Engineer: Which surface of the target does this nanobody cover?

Analyst: It covers a helix and the neighbouring strand edge of ATPase P from Betaproteobacteria. All structures and binding effects here are computed, not measured.

Engineer: The target sequence is: MTVCEFGIIGMRDEQCLRTVTNAIQDLPGITHVEITLASGRATIEFGTFVSEADIRQAVEDAGFATE

The starting nanobody is: QVKLQESGGGLVQPGGSLRLSCASSVPVSILEGIGWYRQAPGKQRELVAGILNDGDTKYADSVKGRFTISRDDAKNTVFLQMNSLTTEDTAVYYCNAELRGDDTLSFYWGQGTQVTVSS

Predicted structure:
């Protein structure tokens, strides 16, 4: 069980927040997603079949940059 | 924070019924929503049924009239009654809960319970 934190750029409203959250949740082994809209901070809990890089890629594929 | 545990899955013949349970480590009444998703082999996870904190329910078109979601606040548990099952209902069923803060959205997933409809 691993936790990562990173920033997400470009989320403007709740629709963006749900889009990013859904992109992350589609990955195997995600157990918790917490994203704060104003700060852009994401905290993700996941298992051994996914990496922080995979999570960041899913966010970027959804149209949002990561920092 | 929030832990979800599914139970009630299994093997059942077409036309049969199952009742799934999702036990929450927190009161269901504090959640923005809680419900069930399913994922069949080779397919994306899809919403099956959800119940919001105001009591409103949502169902996928494919299950309307056959599935009923309910909650028991005293037991911190949500149920999915599945009737008239077909092989198309075969999937892993996941409980999912949404918790909302001021500007924060959090989602929690259970580990899933297998439902297999087979003759």
């Amino acid at each position: 069980m691993t936790v990562c934190e990173f920033g997400i750029i470009g989320m403007r409203d709740e629709q963006c927040l749900r889009t990013v959250t859904n992109a992350i949740q589609d990955l195997p082994g995600i157990t918790h997603v917490e994203i704060t809209l104003a700060s852009g901070r994401a905290t993700i809990e996941f298992g051994t079949f996914v990496s922080e890089a995979d999570i960041r890629q899913a966010v970027e594929d959804a149209g949002f940059a990561t920092e | 924070q929030v832990k979800l545990q599914e139970s009630g899955g299994g093997l059942v013949q077409p036309g049969g019924s199952l009742r799934l349970s999702c036990a929450s480590s927190v009161p269901v009444s504090i959640l923005e929503g809680i419900g069930w998703y399913r994922q069949a082999p080779g397919k994306q996870r899809e919403l099956v049924a959800g119940i919001l904190n105001d009591g409103d329910t949502k169902y996928a078109d494919s299950v309307k009239g056959r599935f009923t979601i309910s909650r028991d606040d005293a037991k911190n548990t949500v149920f999915l009654q599945m009737n008239s099952l077909t092989t198309e209902d075969t999937a892993v069923y996941y409980c999912n809960a949404e918790l909302r803060g001021d500007d924060t959205l959090s989602f929690y997933w259970g580990q899933g319970t297998q439902v297999t409809v087979s003759s």

Numbering runs sequentially along each chain. The first candidate has two CDR3 mutations, R100Y and F107V. Arg100 forms a salt bridge with target Glu14 but lies near target Arg18. Phe107 rests against target Thr21 and Gln25, with a backbone hydrogen bond to Val33. What consequence does this have for binding?

Analyst: Predicted binding becomes much stronger, and this becomes the reference, the design we build on. Tyr100 lies against target Glu14, while Val107 keeps the Thr21 and Val33 contacts. Removing repulsion between the arginines may help, as may valine's preference for strands, but neither mutation is isolated.

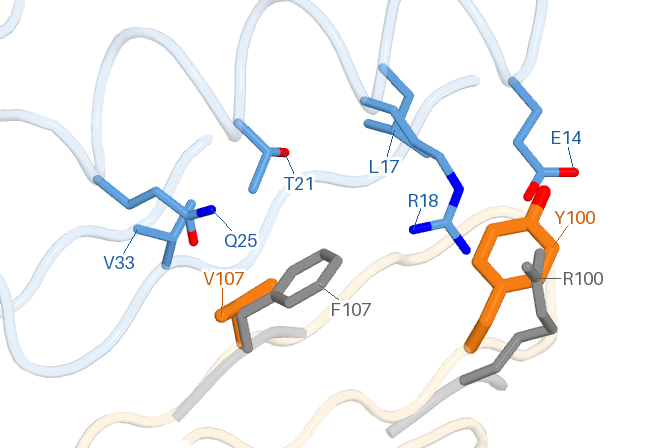
R100Y and F107V, with old side chains gray, new ones orange, and target residues including Glu14, Arg18 and Thr21 blue. Throughout, dashed lines are the polar contacts of just the one model drawn; the discussion ignores those that don't recur across predictions.

Engineer: Asp103 pairs its backbone with target Leu37. Leu105 does so with target Ile35 and nestles against the helix at Leu17, Arg18 and Thr21. Do D103F and L105R sacrifice binding strength?

Analyst: Yes, a great deal in the prediction, and no reliable complex emerges. Arginine plausibly clashes in charge with target Arg18.

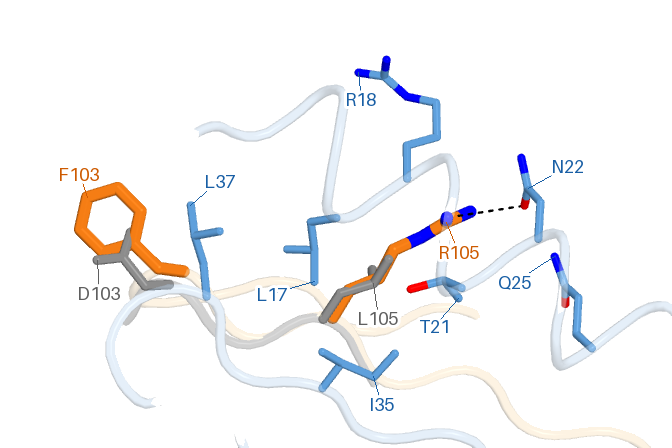
D103F and L105R near target Leu17, Arg18 and Leu37.

Engineer: Tyr100 touches target Glu14, while Thr104 touches target Glu34 and hydrogen-bonds to Thr36. Does the Y100I, T104V candidate bind less well than the reference?

Analyst: Yes, less well, as modelled. Ile100 only grazes target Arg18. Val104 keeps its packing but lacks the hydroxyl for the hydrogen bond. Either loss could matter.

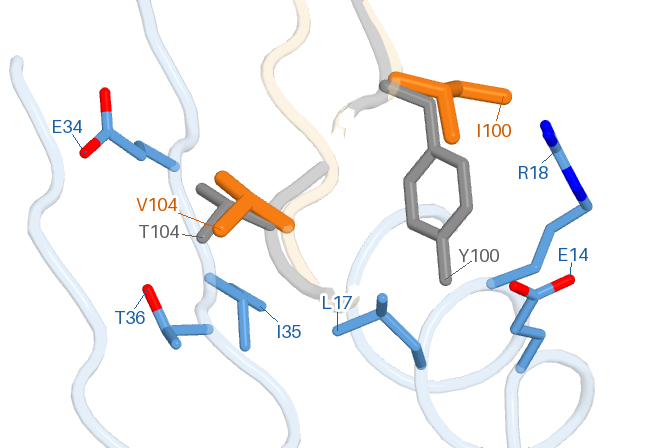
Y100I and T104V near target Glu14, Glu34 and Thr36.

Engineer: Gly33 in CDR1 and Leu99 in CDR3 make no lasting target contact. Might G33A with L99D be expected to bind more poorly?

Analyst: No, it is predicted to bind better, and becomes the reference. Neither new residue engages the target, although Tyr100 now also reaches target Leu17. The effect may be indirect, through loop shape.

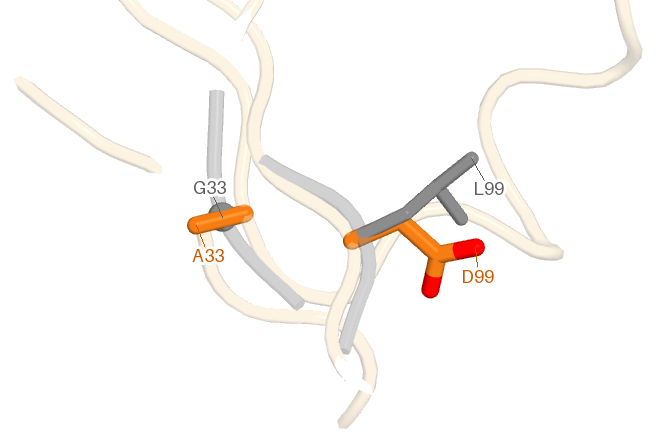
G33A and L99D, with no target residue close enough to draw.

Engineer: Tyr100 now covers target Glu14 and Leu17, and Leu105 sits against the helix. Does Y100V with L105I retain less affinity?

Analyst: Yes, far less predicted affinity. Ile105 keeps leucine's contacts, but Val100 only brushes target Arg18, and binder Val107 and Trp109 lose packing against target Thr21 and Gln25, respectively. Side chains branched near the backbone may fit poorly here.

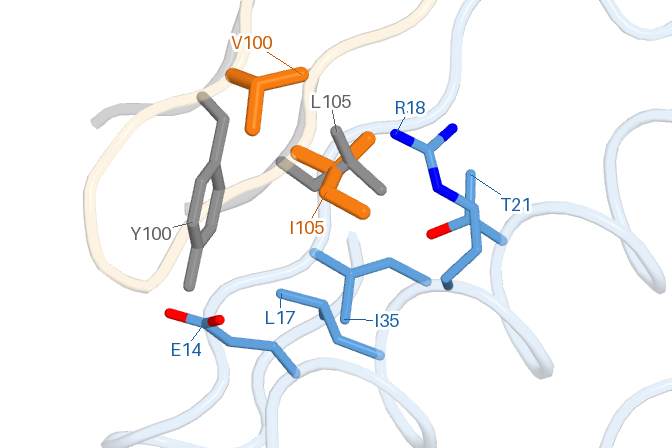
Y100V and L105I near target Glu14, Leu17 and Arg18.

Engineer: Leu105 and Val107 both touch target Thr21. What do L105M and V107T do to binding?

Analyst: Computed binding becomes much weaker. Met105 keeps the same partners, Thr107 trades target Thr21 for a hydrogen bond to Gln25, and Tyr100 loses target Leu17. The polar contact apparently cannot replace the lost packing.

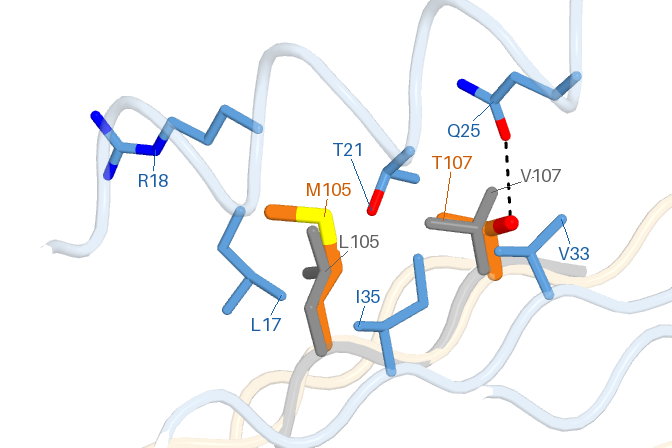
L105M and V107T near target Leu17, Thr21 and Gln25.

Engineer: Asp103 and Leu105 pair with the target backbone at Leu37 and Ile35. Do D103G and L105N sacrifice strength?

Analyst: Yes, the predicted loss is large, with no dependable binding arrangement. Glycine may loosen the loop, and asparagine is probably too polar for leucine's place on the helix.

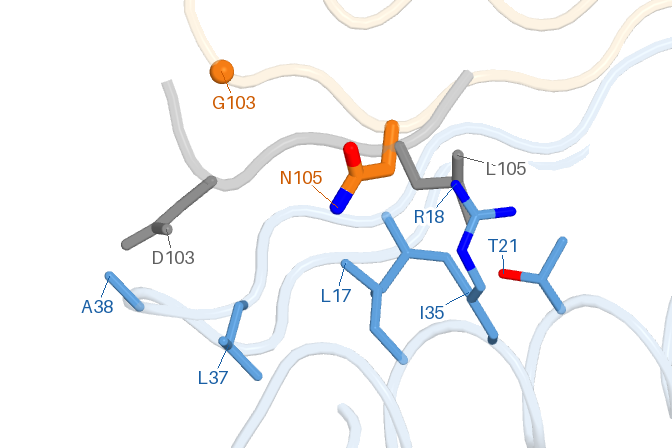
D103G and L105N laid onto the reference pose, near target Leu17, Ile35 and Leu37.

Engineer: Asp102 only grazes target Thr36, while Leu105 meets target Leu17, Arg18 and Thr21. Does D102S with L105F bind less well?

Analyst: Yes, less well in the prediction. Ser102 has no stable contact, and Phe105 shifts from target Thr21 toward Glu14. Binder Lys3 gains a salt bridge to target Glu45, but Glu98 loses its bridge to target Arg18 and Tyr100 loses its packing. The larger ring may crowd its neighbours.

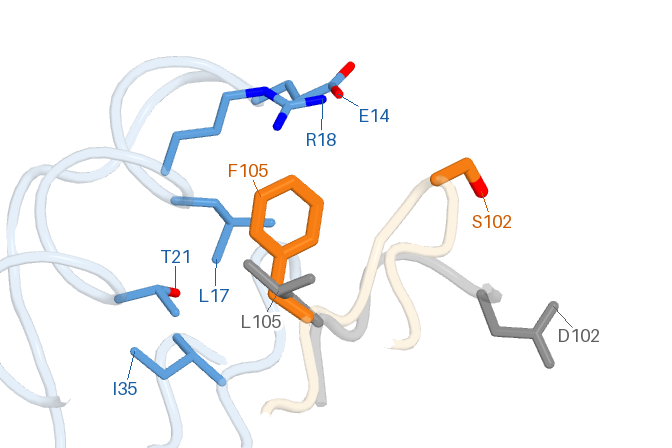
D102S and L105F near target Glu14, Leu17 and Arg18.

Engineer: Asn53 in CDR2 has no regular target contact, while Tyr100 lies against target Glu14 and Leu17. Might N53S with Y100K bind more poorly?

Analyst: Yes, much poorer binding is expected, and the binder's placement is uncertain. Lysine may restore the repulsion with target Arg18.

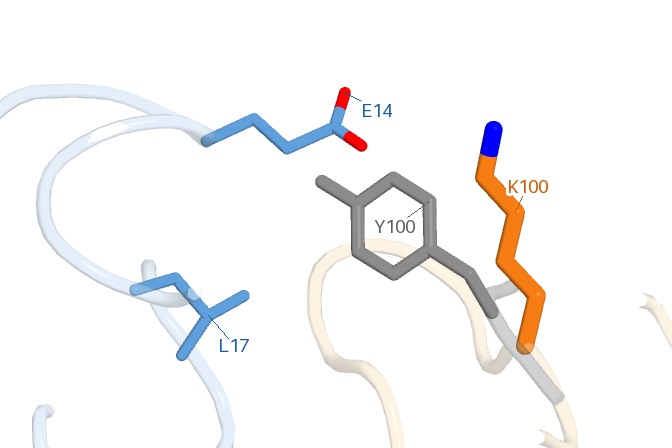
Y100K laid onto the reference pose, near target Glu14 and Leu17.

Engineer: Y100R replaces that same ring on the helix, and T104S trims the threonine against target Glu34 and Thr36. Does this candidate retain less affinity?

Analyst: Yes, far less is predicted, with no trustworthy structure. The starting design docks with Arg100, so that charge alone may not explain it. Losing threonine's methyl group could contribute.

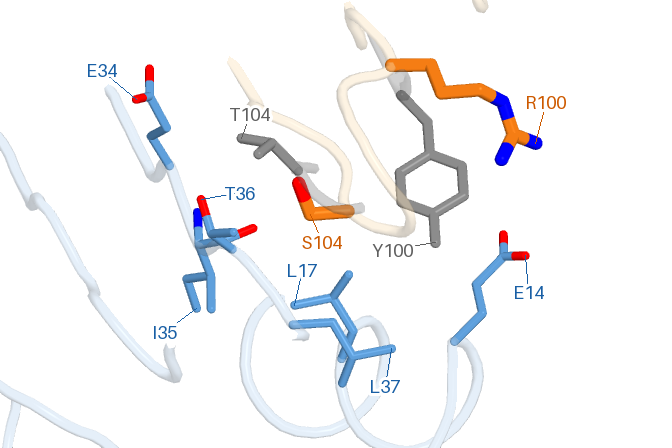
Y100R and T104S laid onto the reference pose, near target Glu14, Glu34 and Thr36.

Engineer: Asp103 touches target Leu37, and Val107 touches target Thr21. What consequence do D103M and V107H have?

Analyst: Modelled binding becomes much weaker, and no clear pose forms. Histidine may be too polar for valine's site, though methionine could share the blame.

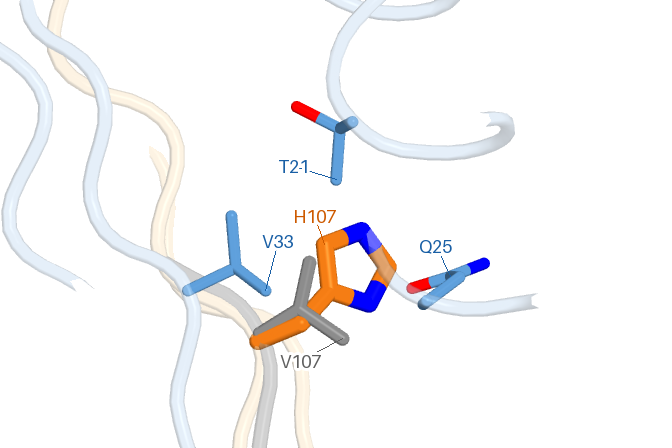
V107H near target Thr21, Gln25 and Val33.

Engineer: Asn96 only brushes target Gln25, and Ser106 skims target His32, Val33 and Glu34. Do N96K and S106W sacrifice strength?

Analyst: Yes, predicted strength falls. Lys96 remains peripheral, Trp106 packs against and hydrogen-bonds to target Glu34, and binder Glu32 gains a salt bridge to target Arg18. These added contacts do not explain the decline.

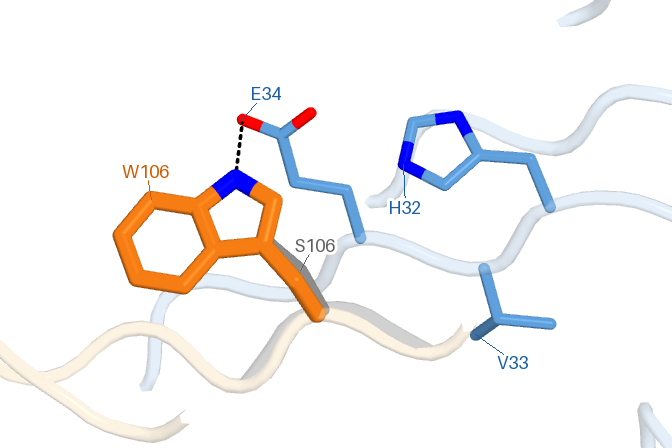
S106W near target His32, Val33 and Glu34.

Engineer: Asp102 scarcely reaches target Thr36, and Asp103 bonds to the backbone of target Leu37. Does D102F with D103P bind less well?

Analyst: Yes, far less well as computed, without a credible pose. Proline lacks a backbone NH and restricts the loop, which could disrupt that pairing.

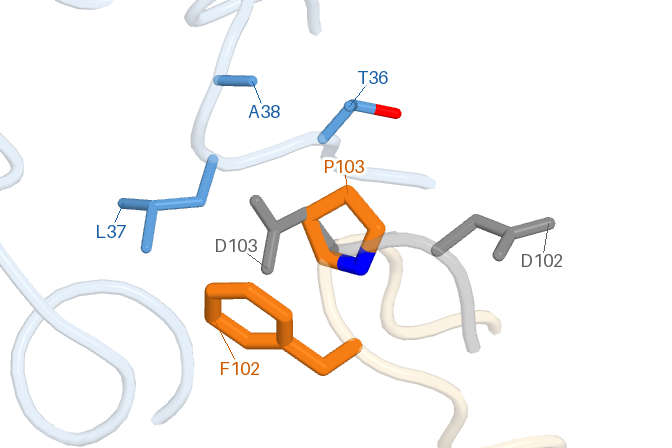
D102F and D103P near target Thr36, Leu37 and Ala38.

Engineer: Thr104 rests on target Glu34 and Thr36, and Val107 on target Thr21. Might T104S with V107A bind more poorly?

Analyst: Yes, much poorer binding is expected, and the contacts are unresolved. Both mutations remove branched side chains that likely supply packing and keep the strand extended.

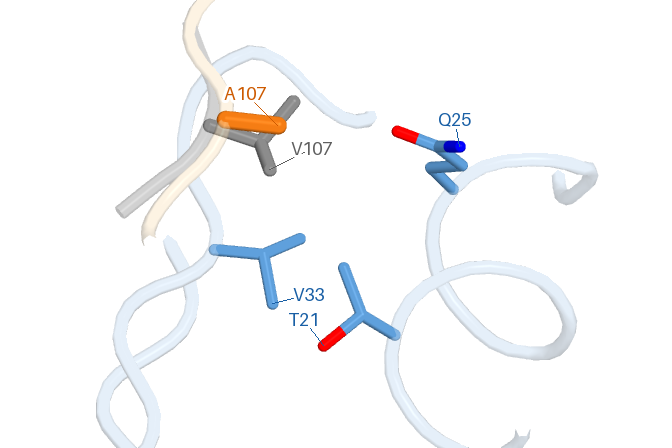
V107A laid onto the reference pose, near target Thr21, Gln25 and Val33.

Engineer: Ser106 lightly touches the target strand, beside Val107 on target Thr21. Does S106G with V107A retain less affinity?

Analyst: Yes, computed affinity is far lower, again with no settled pose. Sharing V107A with the previous candidate makes alanine a suspect, but glycine may also destabilize the strand.

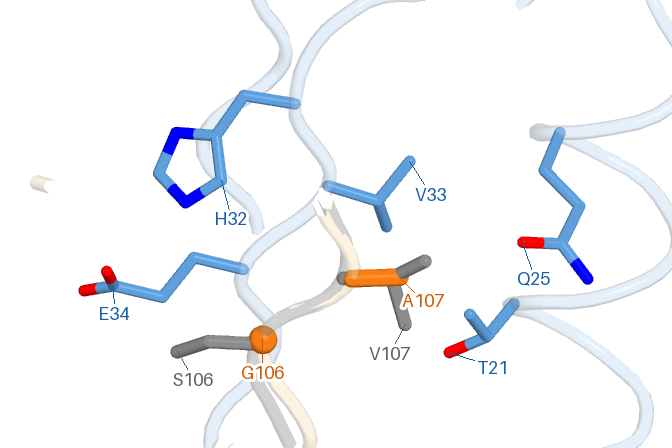
S106G and V107A laid onto the reference pose, near target Thr21, His32 and Glu34.

Engineer: Leu31 and Glu32 in CDR1 have no persistent target contact. What do L31F and E32D mean for binding?

Analyst: Predicted binding becomes stronger, and this candidate is the new reference. Neither Phe31 nor Asp32 holds a target contact, so the interface offers no direct explanation.

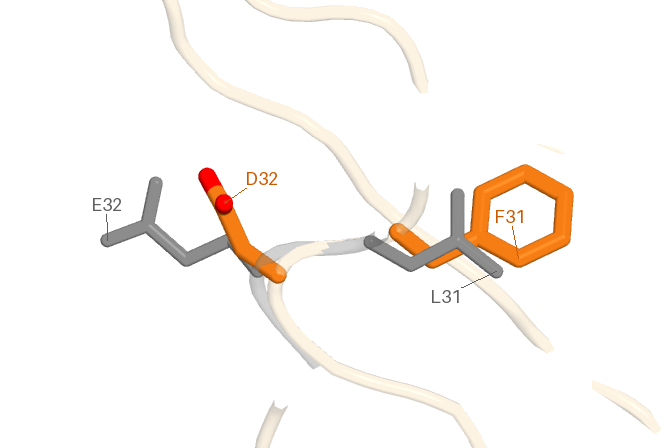
L31F and E32D, with no target residue close enough to draw.

Engineer: Tyr100 still covers target Glu14 and Leu17, and Asp103 meets target Leu37. Do Y100H and D103N sacrifice strength?

Analyst: Yes, heavily in the prediction, leaving the complex ill defined. The smaller, more polar ring may cover the helix less well, and aspartate's charge may matter to the loop.

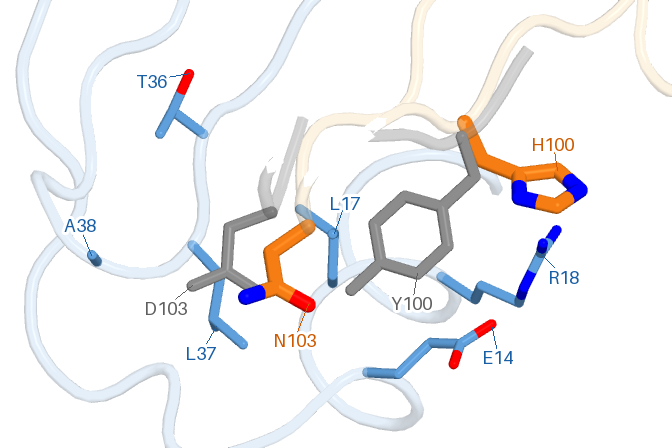
Y100H and D103N laid onto the reference pose, near target Glu14, Leu17 and Leu37.

Engineer: Glu98 forms a salt bridge with target Arg18, and Ser106 skims the target strand. Does E98I with S106L bind less well?

Analyst: Yes, far less well as modelled, with no reliable placement. Isoleucine cannot form that bridge, a likely cost, though leucine's effect is not separable.

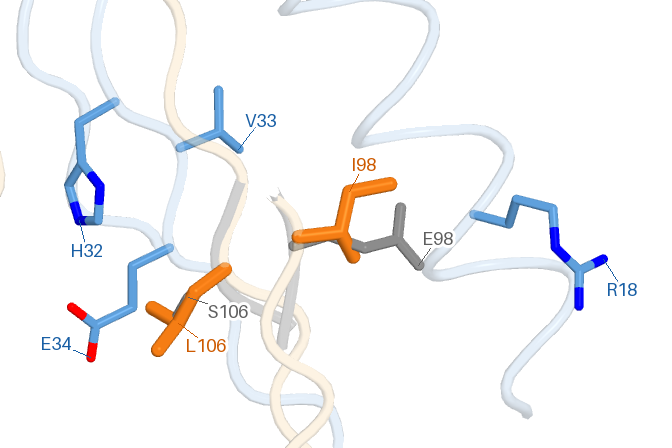
E98I and S106L near target Arg18, His32 and Glu34.

Engineer: Which design is best overall?

Analyst: The one carrying L31F, E32D, G33A, L99D, R100Y and F107V. It is predicted to bind far better than the start, with a confidently modelled interface.

Its sequence is: QVKLQESGGGLVQPGGSLRLSCASSVPVSIFDAIGWYRQAPGKQRELVAGILNDGDTKYADSVKGRFTISRDDAKNTVFLQMNSLTTEDTAVYYCNAEDYGDDTLSVYWGQGTQVTVSS

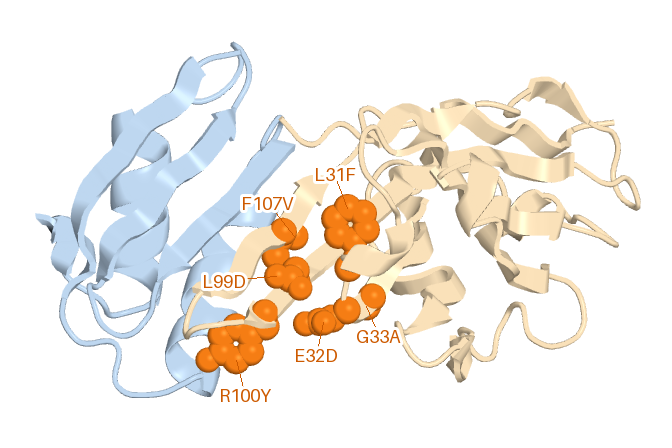
The final complex, with the target pale blue, the binder pale orange and side chains that differ from the start as orange spheres.

Engineer: What does this target want from a binder?

Analyst: The predictions favor an extended strand, with binder positions 103, 105, 107 and 109 pairing with the target backbone at Leu37, Ile35, Val33 and Thr31. Against the helix, they favor binder Tyr100 over target Glu14 and Leu17, the medium-sized hydrophobic Leu105 and Val107 around target Thr21, and acidic Glu98 opposite target Arg18. They also favor keeping the binder's Asp103, small Ser106, and Thr104 with its hydroxyl bonded to target Thr36.

They disfavor candidates with positive charge at binder position 100 or 105, a reshaped side chain at 105, polar or tiny residues at 107, and glycine or proline in the pairing segment. Mutations away from the contacts can help too. Since all come in pairs, each single-position preference remains an inference.